Researcher: The target is the bacterial small ribosomal subunit protein uS5: MAGGRRFSFSVAMVIGDKKGKVGVGIGKAGDTQMAIDKAIRDAKKNMITVPMNKDSHIPHDVHTKYSSSEVMIMPAPGRGLVAGSSVRTVLEHAGVKDVTAKIFSRSKNKLNNARAAVEALKLLRKN

The starting minibinder is: MKLIVPTPDGKIKIEIPALKLKDKDGKYIPYTHILIEPYEDGAKEPSGMYLLASKAVNGKLKVRIASVKDDKEIEEKAKELEKELENQ

This is the structural model for those sequences.
């Protein structure tokens, strides 16, 4: 059919329990259900448990790069959650409180920023 | 859940399955946030809108549509869709 438009779907997904578990996944397909299913599998594969104290605070600063994204996450007792874009979503689903996150990259790729946040959280020491 | 999302050039059908997720230990993962970016065939950029869906423990799916480029027309259509979803 001439003039018809076809779409593909890129799905980014954050999953979590707000008790330390968080995962980020992506799926691409020509069908939304298929793209979502791929994102779910990817997020479960990359799921982590964030070390936190009983106040849901992280123990120290972490900083890393993922692809073109660079993220720093720092404890900020008493200041609430200050984070932009998809990094805030990751921290919320992990249940982390009183943190400040900065995105140093110019990338607006929401998945890369979210994955950078998860990669940074992996650097937290459990002591 | 099936959504028909209007665009300037027509409509897109989006289907979001029931999200009953469990971790490897069989425990429920109650919070999800989904970003869906439709791309026209061959496009390097999304179609100018996002579909955002969030689910809380109580099971209600909250759906919002956001514009990539602060397009007032897309935002107005998003408000209409959100209003329709509230009436379901």
């Amino acid at each position: 059919m001439a003039g018809g438009r076809r779409f593909s779907f890129s799905v980014a997904m954050v999953i979590g329990d707000k008790k330390g578990k968080v995962g980020v996944g992506i799926g691409k397909a020509g069908d939304t259900q298929m793209a979502i299913d791929k994102a779910i599998r990817d997020a479960k594969k990359n799921m982590i448990t964030v070390p936190m104290n009983k106040d849901s605070h992280i123990p120290h600063d972490v900083h890393t790069k993922y692809s073109s994204s660079e993220v720093m996450i720092m404890p900020a007792p008493g200041r609430g959650l200050v984070a932009g874009s998809s990094v805030r979503t990751v921290l919320e689903h992990a249940g982390v409180k009183d943190v400040t996150a900065k995105i140093f990259s110019r990338s607006k790729n929401k998945l890369n920023n979210a994955r950078a946040a998860v990669e940074a959280l992996k650097l937290l020491r459990k002591n | 859940m099936k959504l028909i999302v209007p665009t300037p050039d027509g409509k897109i059908k989006i289907e979001i399955p029931a999200l009953k997720l469990k971790d490897k230990d069989g425990k429920y993962i109650p919070y999800t946030h989904i970003l869906i970016e439709p791309y026209e065939d061959g496009a390097k950029e999304p179609s100018g809108m996002y579909l955002l869906a969030s689910k809380a423990v109580n099971g209600k799916l909250k759906v919002r549509i956001a514009s990539v480029k602060d397009d007032k027309e897309i935002e107005e259509k998003a408000k209409e869709l959100e209003k329709e979803l509230e009436n379901q």

Modeller: All structures and effects here come from a structure prediction model, not from binding measurements.

Researcher: What does E37N do to the binder in the first round?

Modeller: It is predicted to leave stability about the same, so the baseline stays. Binder position 37 lies in the third strand, and either residue pairs with target S10 through backbone hydrogen bonding, which needs no particular side chain.

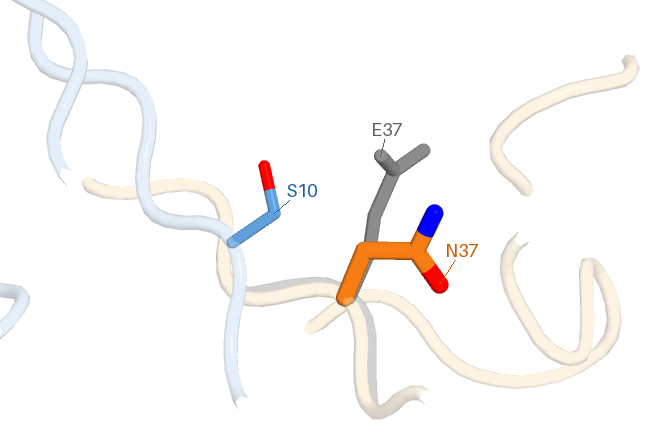
E37N beside target S10, with the old side chain gray, the new one orange and the target blue. The close-ups each come from a single predicted structure, whose polar contacts are dashed; the description keeps to bonds found in a majority of the models.

Researcher: And I12G/Y39P?

Modeller: The pair is predicted to destabilize the complex severely and is dropped. No reliable bound arrangement emerges. Binder I12, in a loop, had rested against target F7 and F9, while Y39 paired with the backbone of target S8. Glycine removes a hydrophobic side chain, and proline lacks the amide hydrogen used in strand pairing. Either could be responsible.

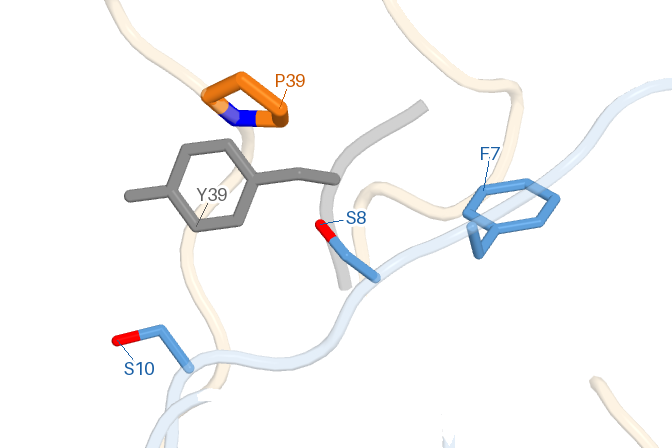
Y39P overlaid on the earlier design's pose, with target F7, S8 and S10.

Researcher: What about I12V by itself?

Modeller: It is predicted to stabilize the complex greatly and becomes the baseline. The shorter valine gives up steady contact with target F7 and F9. Elsewhere, binder D71 meets target K110, and binder E82 forms a salt bridge with target K18. The binder may settle differently, but the local contacts don't explain the gain.

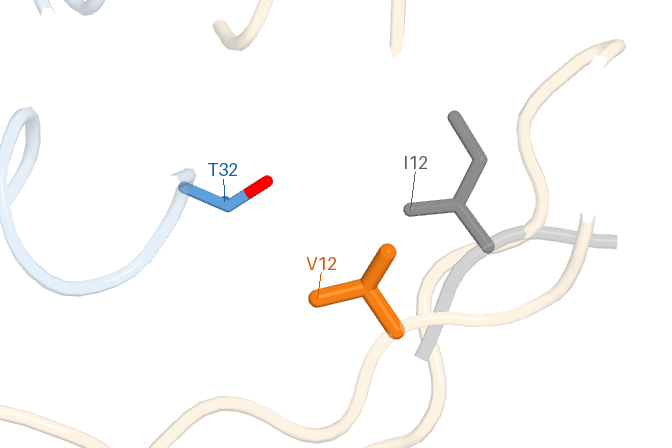
I12V near target T32, with the old binder overlaid on the new pose.

Researcher: How does E15S/P30L compare?

Modeller: Predicted stability hardly moves, and neither mutation is kept. Binder E15, in the second strand, only grazed target Q33, and serine makes no lasting contact. In the loop at binder position 30, leucine leans on target D17 as proline did, so little changes there.

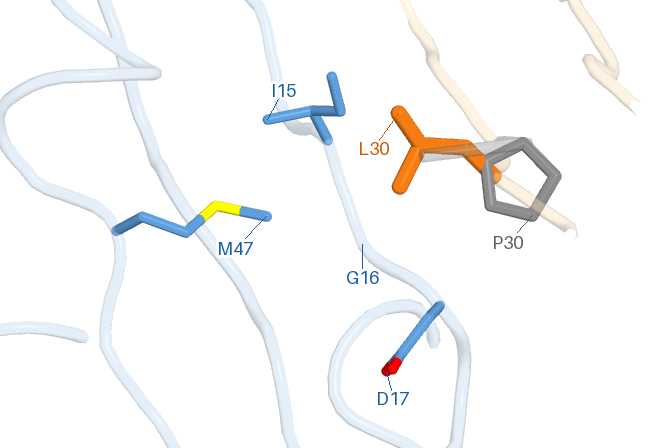
P30L with target I15, G16, D17 and M47.

Researcher: Next is P38R.

Modeller: This is predicted to stabilize the complex, and it joins the baseline. In the binder's third strand, proline touched target F9, whereas arginine reaches both F7 and F9. Its long chain and flat, charged tip suit aromatic rings, which may explain the gain.

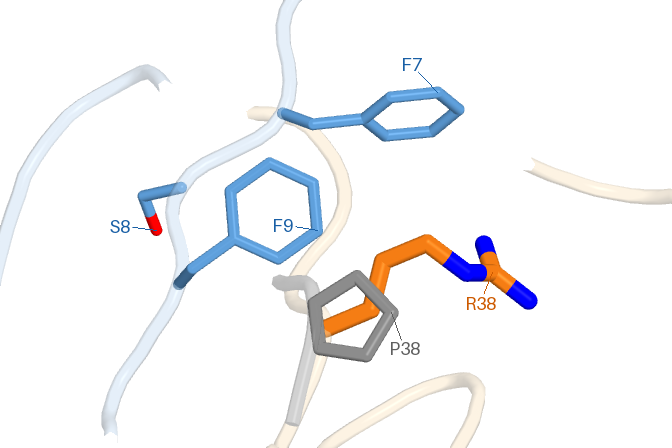
P38R with target F7, S8 and F9.

Researcher: What happens with E15P/L21F?

Modeller: No real change in stability is predicted, so the baseline stands. Binder loop residue L21 lay against target I15 and I40, and the larger phenylalanine also reaches M13 and K44. However, proline at binder position 15 loses the backbone hydrogen bond that E15 makes to target T32 in this baseline. The effects may cancel.

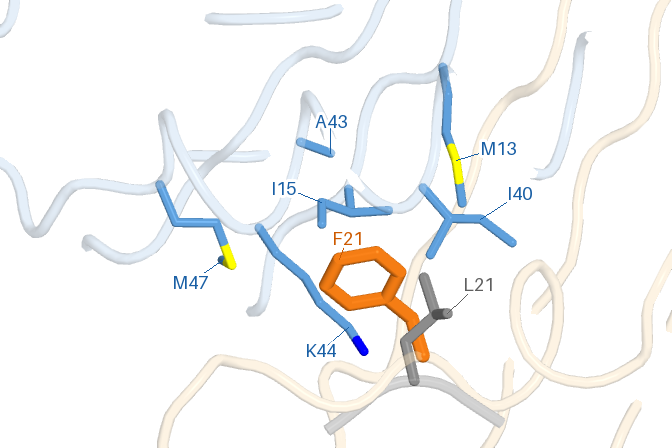
L21F with target M13, I15, I40, A43, K44 and M47.

Researcher: And E15S/P17Q/D41H?

Modeller: Together they are predicted to destabilize the complex sharply, with no dependable docking, and are discarded. Binder P17 had nestled against target Q33 and I36 on a helix, and binder loop residue D41 had both backbone pairing and a salt bridge with target R6. Since E15S was tolerated in an earlier pair, I suspect the loss of proline's compact ring or aspartate's charge, but the effects aren't separated.

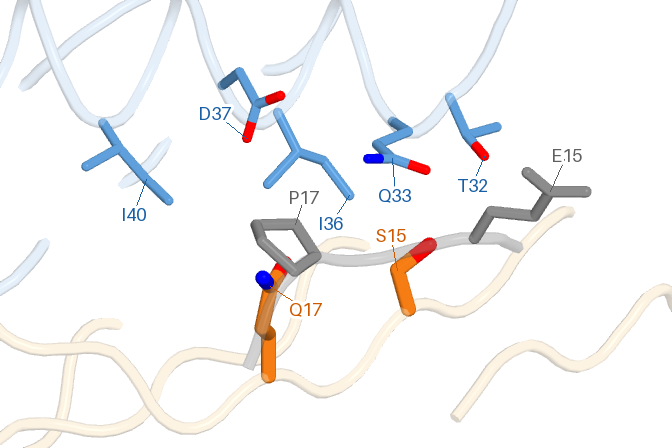
P17Q and E15S overlaid on the earlier design's pose, with target T32, Q33, I36, D37 and I40.

Researcher: What does R38T give?

Modeller: It is predicted to destabilize the complex, so arginine stays. Threonine touches target F9 but not F7, and binder V12 also loses the contact with F7 it has in this baseline. Threonine suits strands yet falls short as proline did, suggesting that reaching both rings matters.

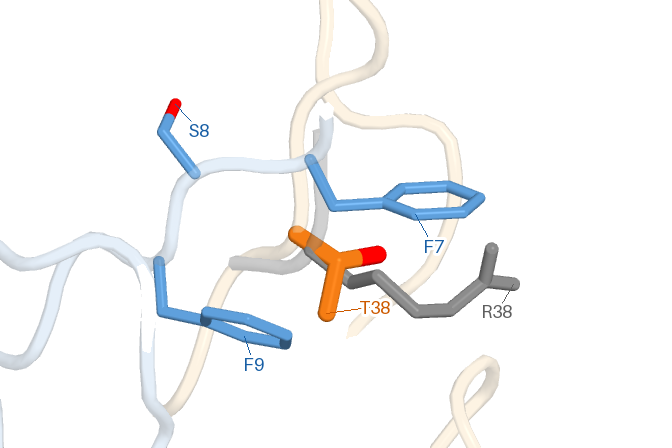
R38T with target F7, S8 and F9.

Researcher: How about Y39T?

Modeller: The complex is predicted to be about as stable as before, and the mutation isn't adopted. Threonine preserves the binder's backbone pairing with target S8, so the tyrosine ring appears dispensable.

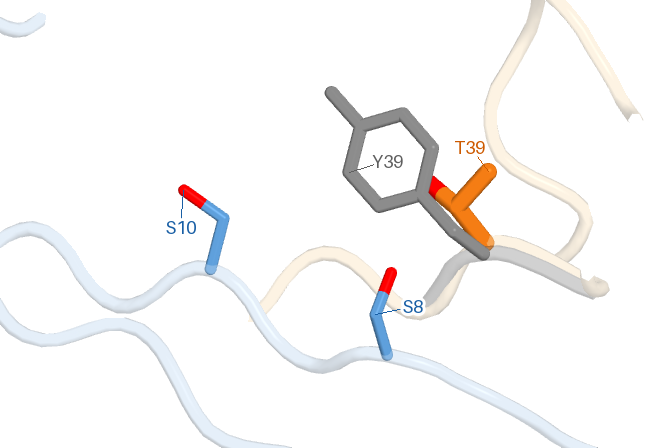
Y39T with target S8 and S10.

Researcher: What is the effect of H33R?

Modeller: It is predicted to be roughly neutral, leaving the baseline alone. Like histidine, arginine in the binder's third strand pairs with the backbone of target V14 and lies against T89 and H93. It adds a hydrogen bond to T89, but binder I14 and E15 lose contact with target T32, perhaps offsetting that.

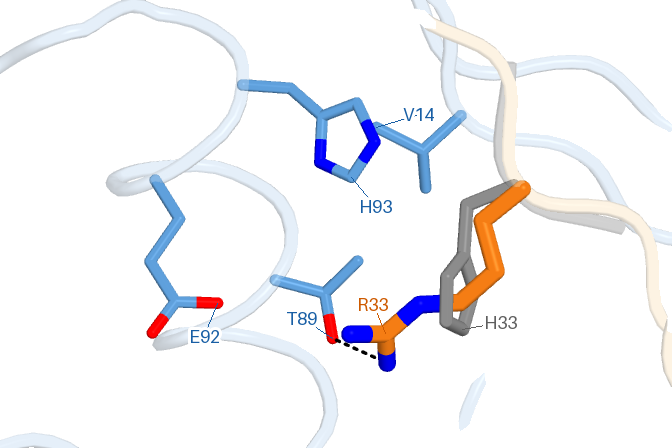
H33R with target V14, T89, E92 and H93.

Researcher: And in the combination M1G/H33R/E73D?

Modeller: This set is predicted to stabilize the complex, and all three carry forward. Binder R33 makes the same contacts as histidine did. Neither the binder's first residue nor position 73, in its helix, touches the target steadily before or after. H33R alone was neutral, so the other mutations seem to contribute, though the contacts don't show how.

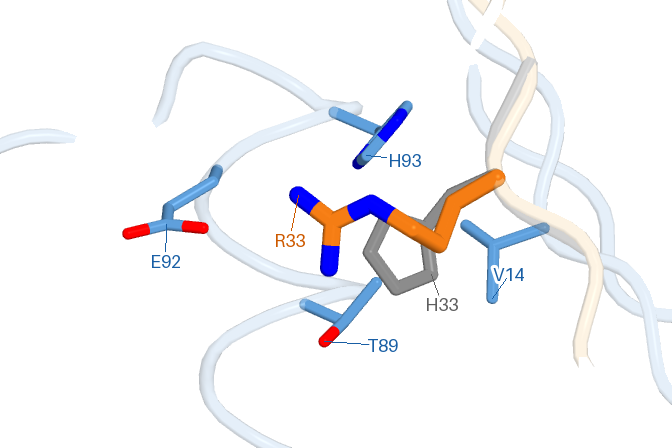
H33R in the combined variant, with target V14, T89, E92 and H93.

Researcher: What comes of T32I/I74Y?

Modeller: Stability is predicted to stay much the same, so both are left out. Isoleucine at binder position 32 suits the hydrophobic target M13 and I15, but threonine already touches them. On the binder's helix, tyrosine keeps I74's contact with target K110 and adds S85, while binder L21 loses target I40. The extra bulk brings no evident net benefit.

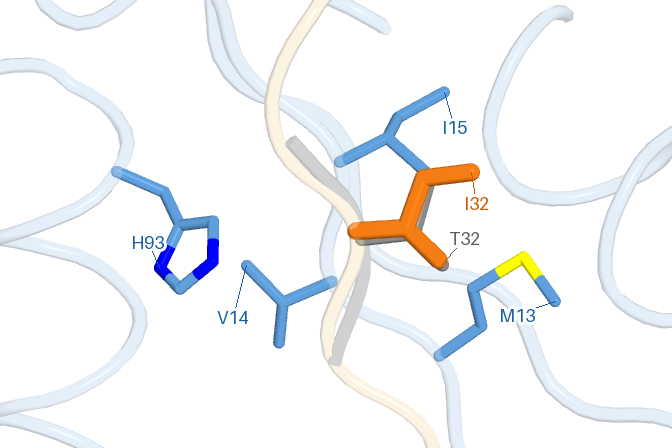
T32I with target M13, V14, I15 and H93.

Researcher: Then L3I/L19E?

Modeller: These are predicted to stabilize the complex and enter the baseline. Binder position 3, in the first strand, has no persistent target contact either way. Binder loop residue L19 only brushed target I40, and glutamate makes no steady contact. A charged residue may suit that loop better, but the contacts can't explain the gain or assign it to either mutation.

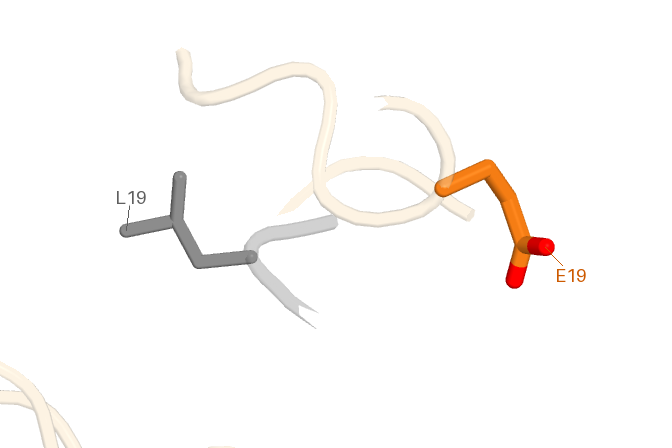
L19E with the old binder overlaid on the new pose and no target residue near enough to draw.

Researcher: What if the binder regains isoleucine with V12I?

Modeller: The prediction is essentially unchanged stability, so valine remains. Both residues now rest against target F7 and F9. Valine's large earlier advantage therefore seems to depend on the surrounding design.

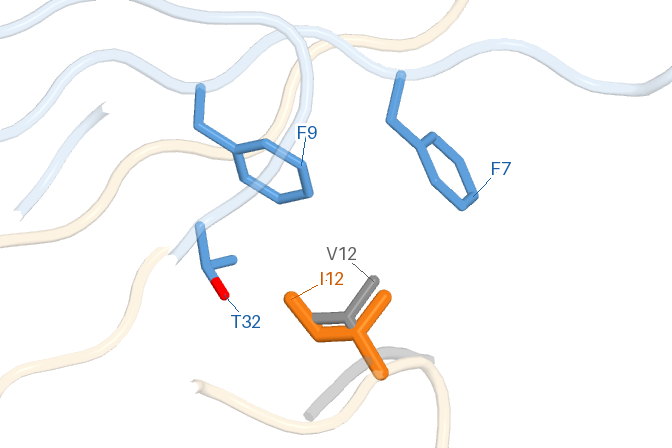
V12I with target F7, F9 and T32.

Researcher: How does E37Y fare?

Modeller: It is predicted neither to stabilize nor to destabilize the complex appreciably, and isn't kept. Tyrosine retains backbone pairing with target S10 and adds packing against it, while binder R33 gains a salt bridge to target E92. As with asparagine, the backbone seems to be what counts at position 37.

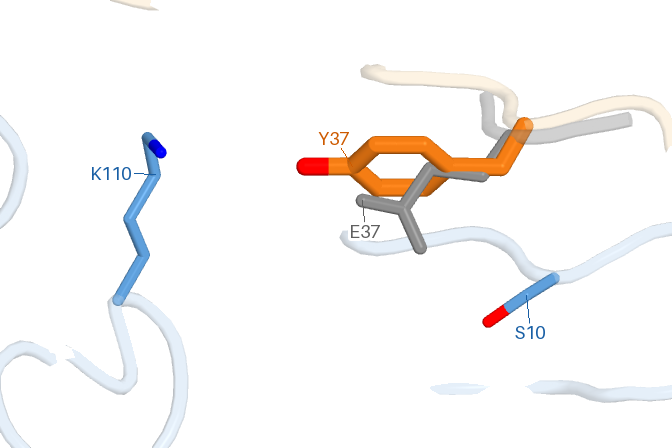
E37Y with target S10 and K110.

Researcher: And E15D/Y39E?

Modeller: The pair is predicted to destabilize the complex and is set aside. Binder E39 still pairs with target S8 and gains a salt bridge to K28. But the backbone hydrogen bond at binder position 15 shifts from target T32 to Q33, binder K13 loses its bond to T32, and binder V12 leaves target F7 and F9. Those losses may outweigh the new charge pairing, though neither mutation can be singled out.

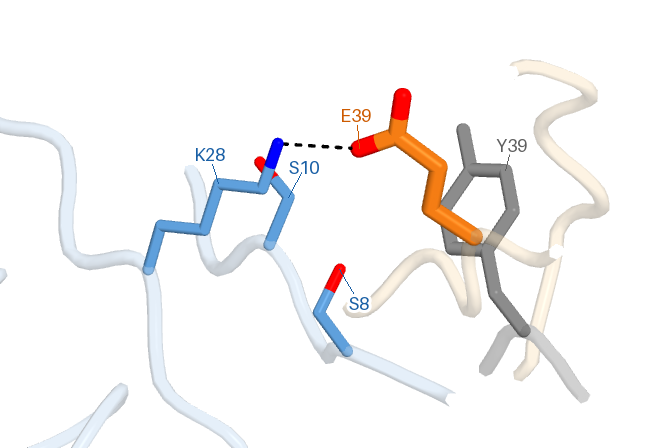
Y39E with target S8, S10 and K28.

Researcher: Which design comes out best overall?

Modeller: The one carrying M1G/L3I/V12 in place of I12, together with L19E/H33R/P38R/E73D. Relative to the start, it is predicted to stabilize the complex greatly, with a confidently modelled interface. Its sequence is: GKIIVPTPDGKVKIEIPAEKLKDKDGKYIPYTRILIERYEDGAKEPSGMYLLASKAVNGKLKVRIASVKDDKDIEEKAKELEKELENQ

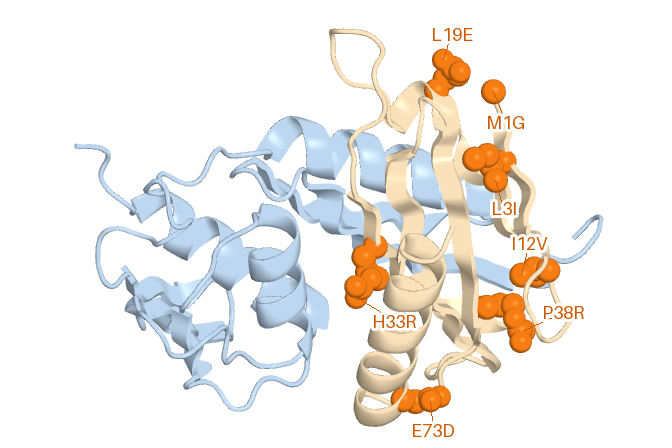
The whole final complex, with the target pale blue, the binder pale orange and side chains that differ from the start as orange spheres.

Researcher: What does this target want from a binder?

Modeller: The predictions favor an unbroken strand, with binder positions 31, 33, 35, 37 and 39 pairing with the backbones of target G16, V14, A12, S10 and S8. Side chains at 33, 37 and 39 can vary. Between them, binder T32, I34 and I36 supply branched side chains against target I15, M13 and V11.

At target F7 and F9, they favor a long side chain such as binder R38, supported by valine or isoleucine at 12. Along the target's helix, the best design uses backbone hydrogen bonds from binder K13 and E15 to target T32, with nonpolar I16, P17 and L21 covering target I36 and I40.

They disfavor a short side chain at binder position 38. Proline at 39, glycine at 12 and replacing P17 or D41 also call for caution, though these appeared only in combinations. Extra bulk or an added salt bridge does not reliably improve predicted stability, especially when existing contacts are lost.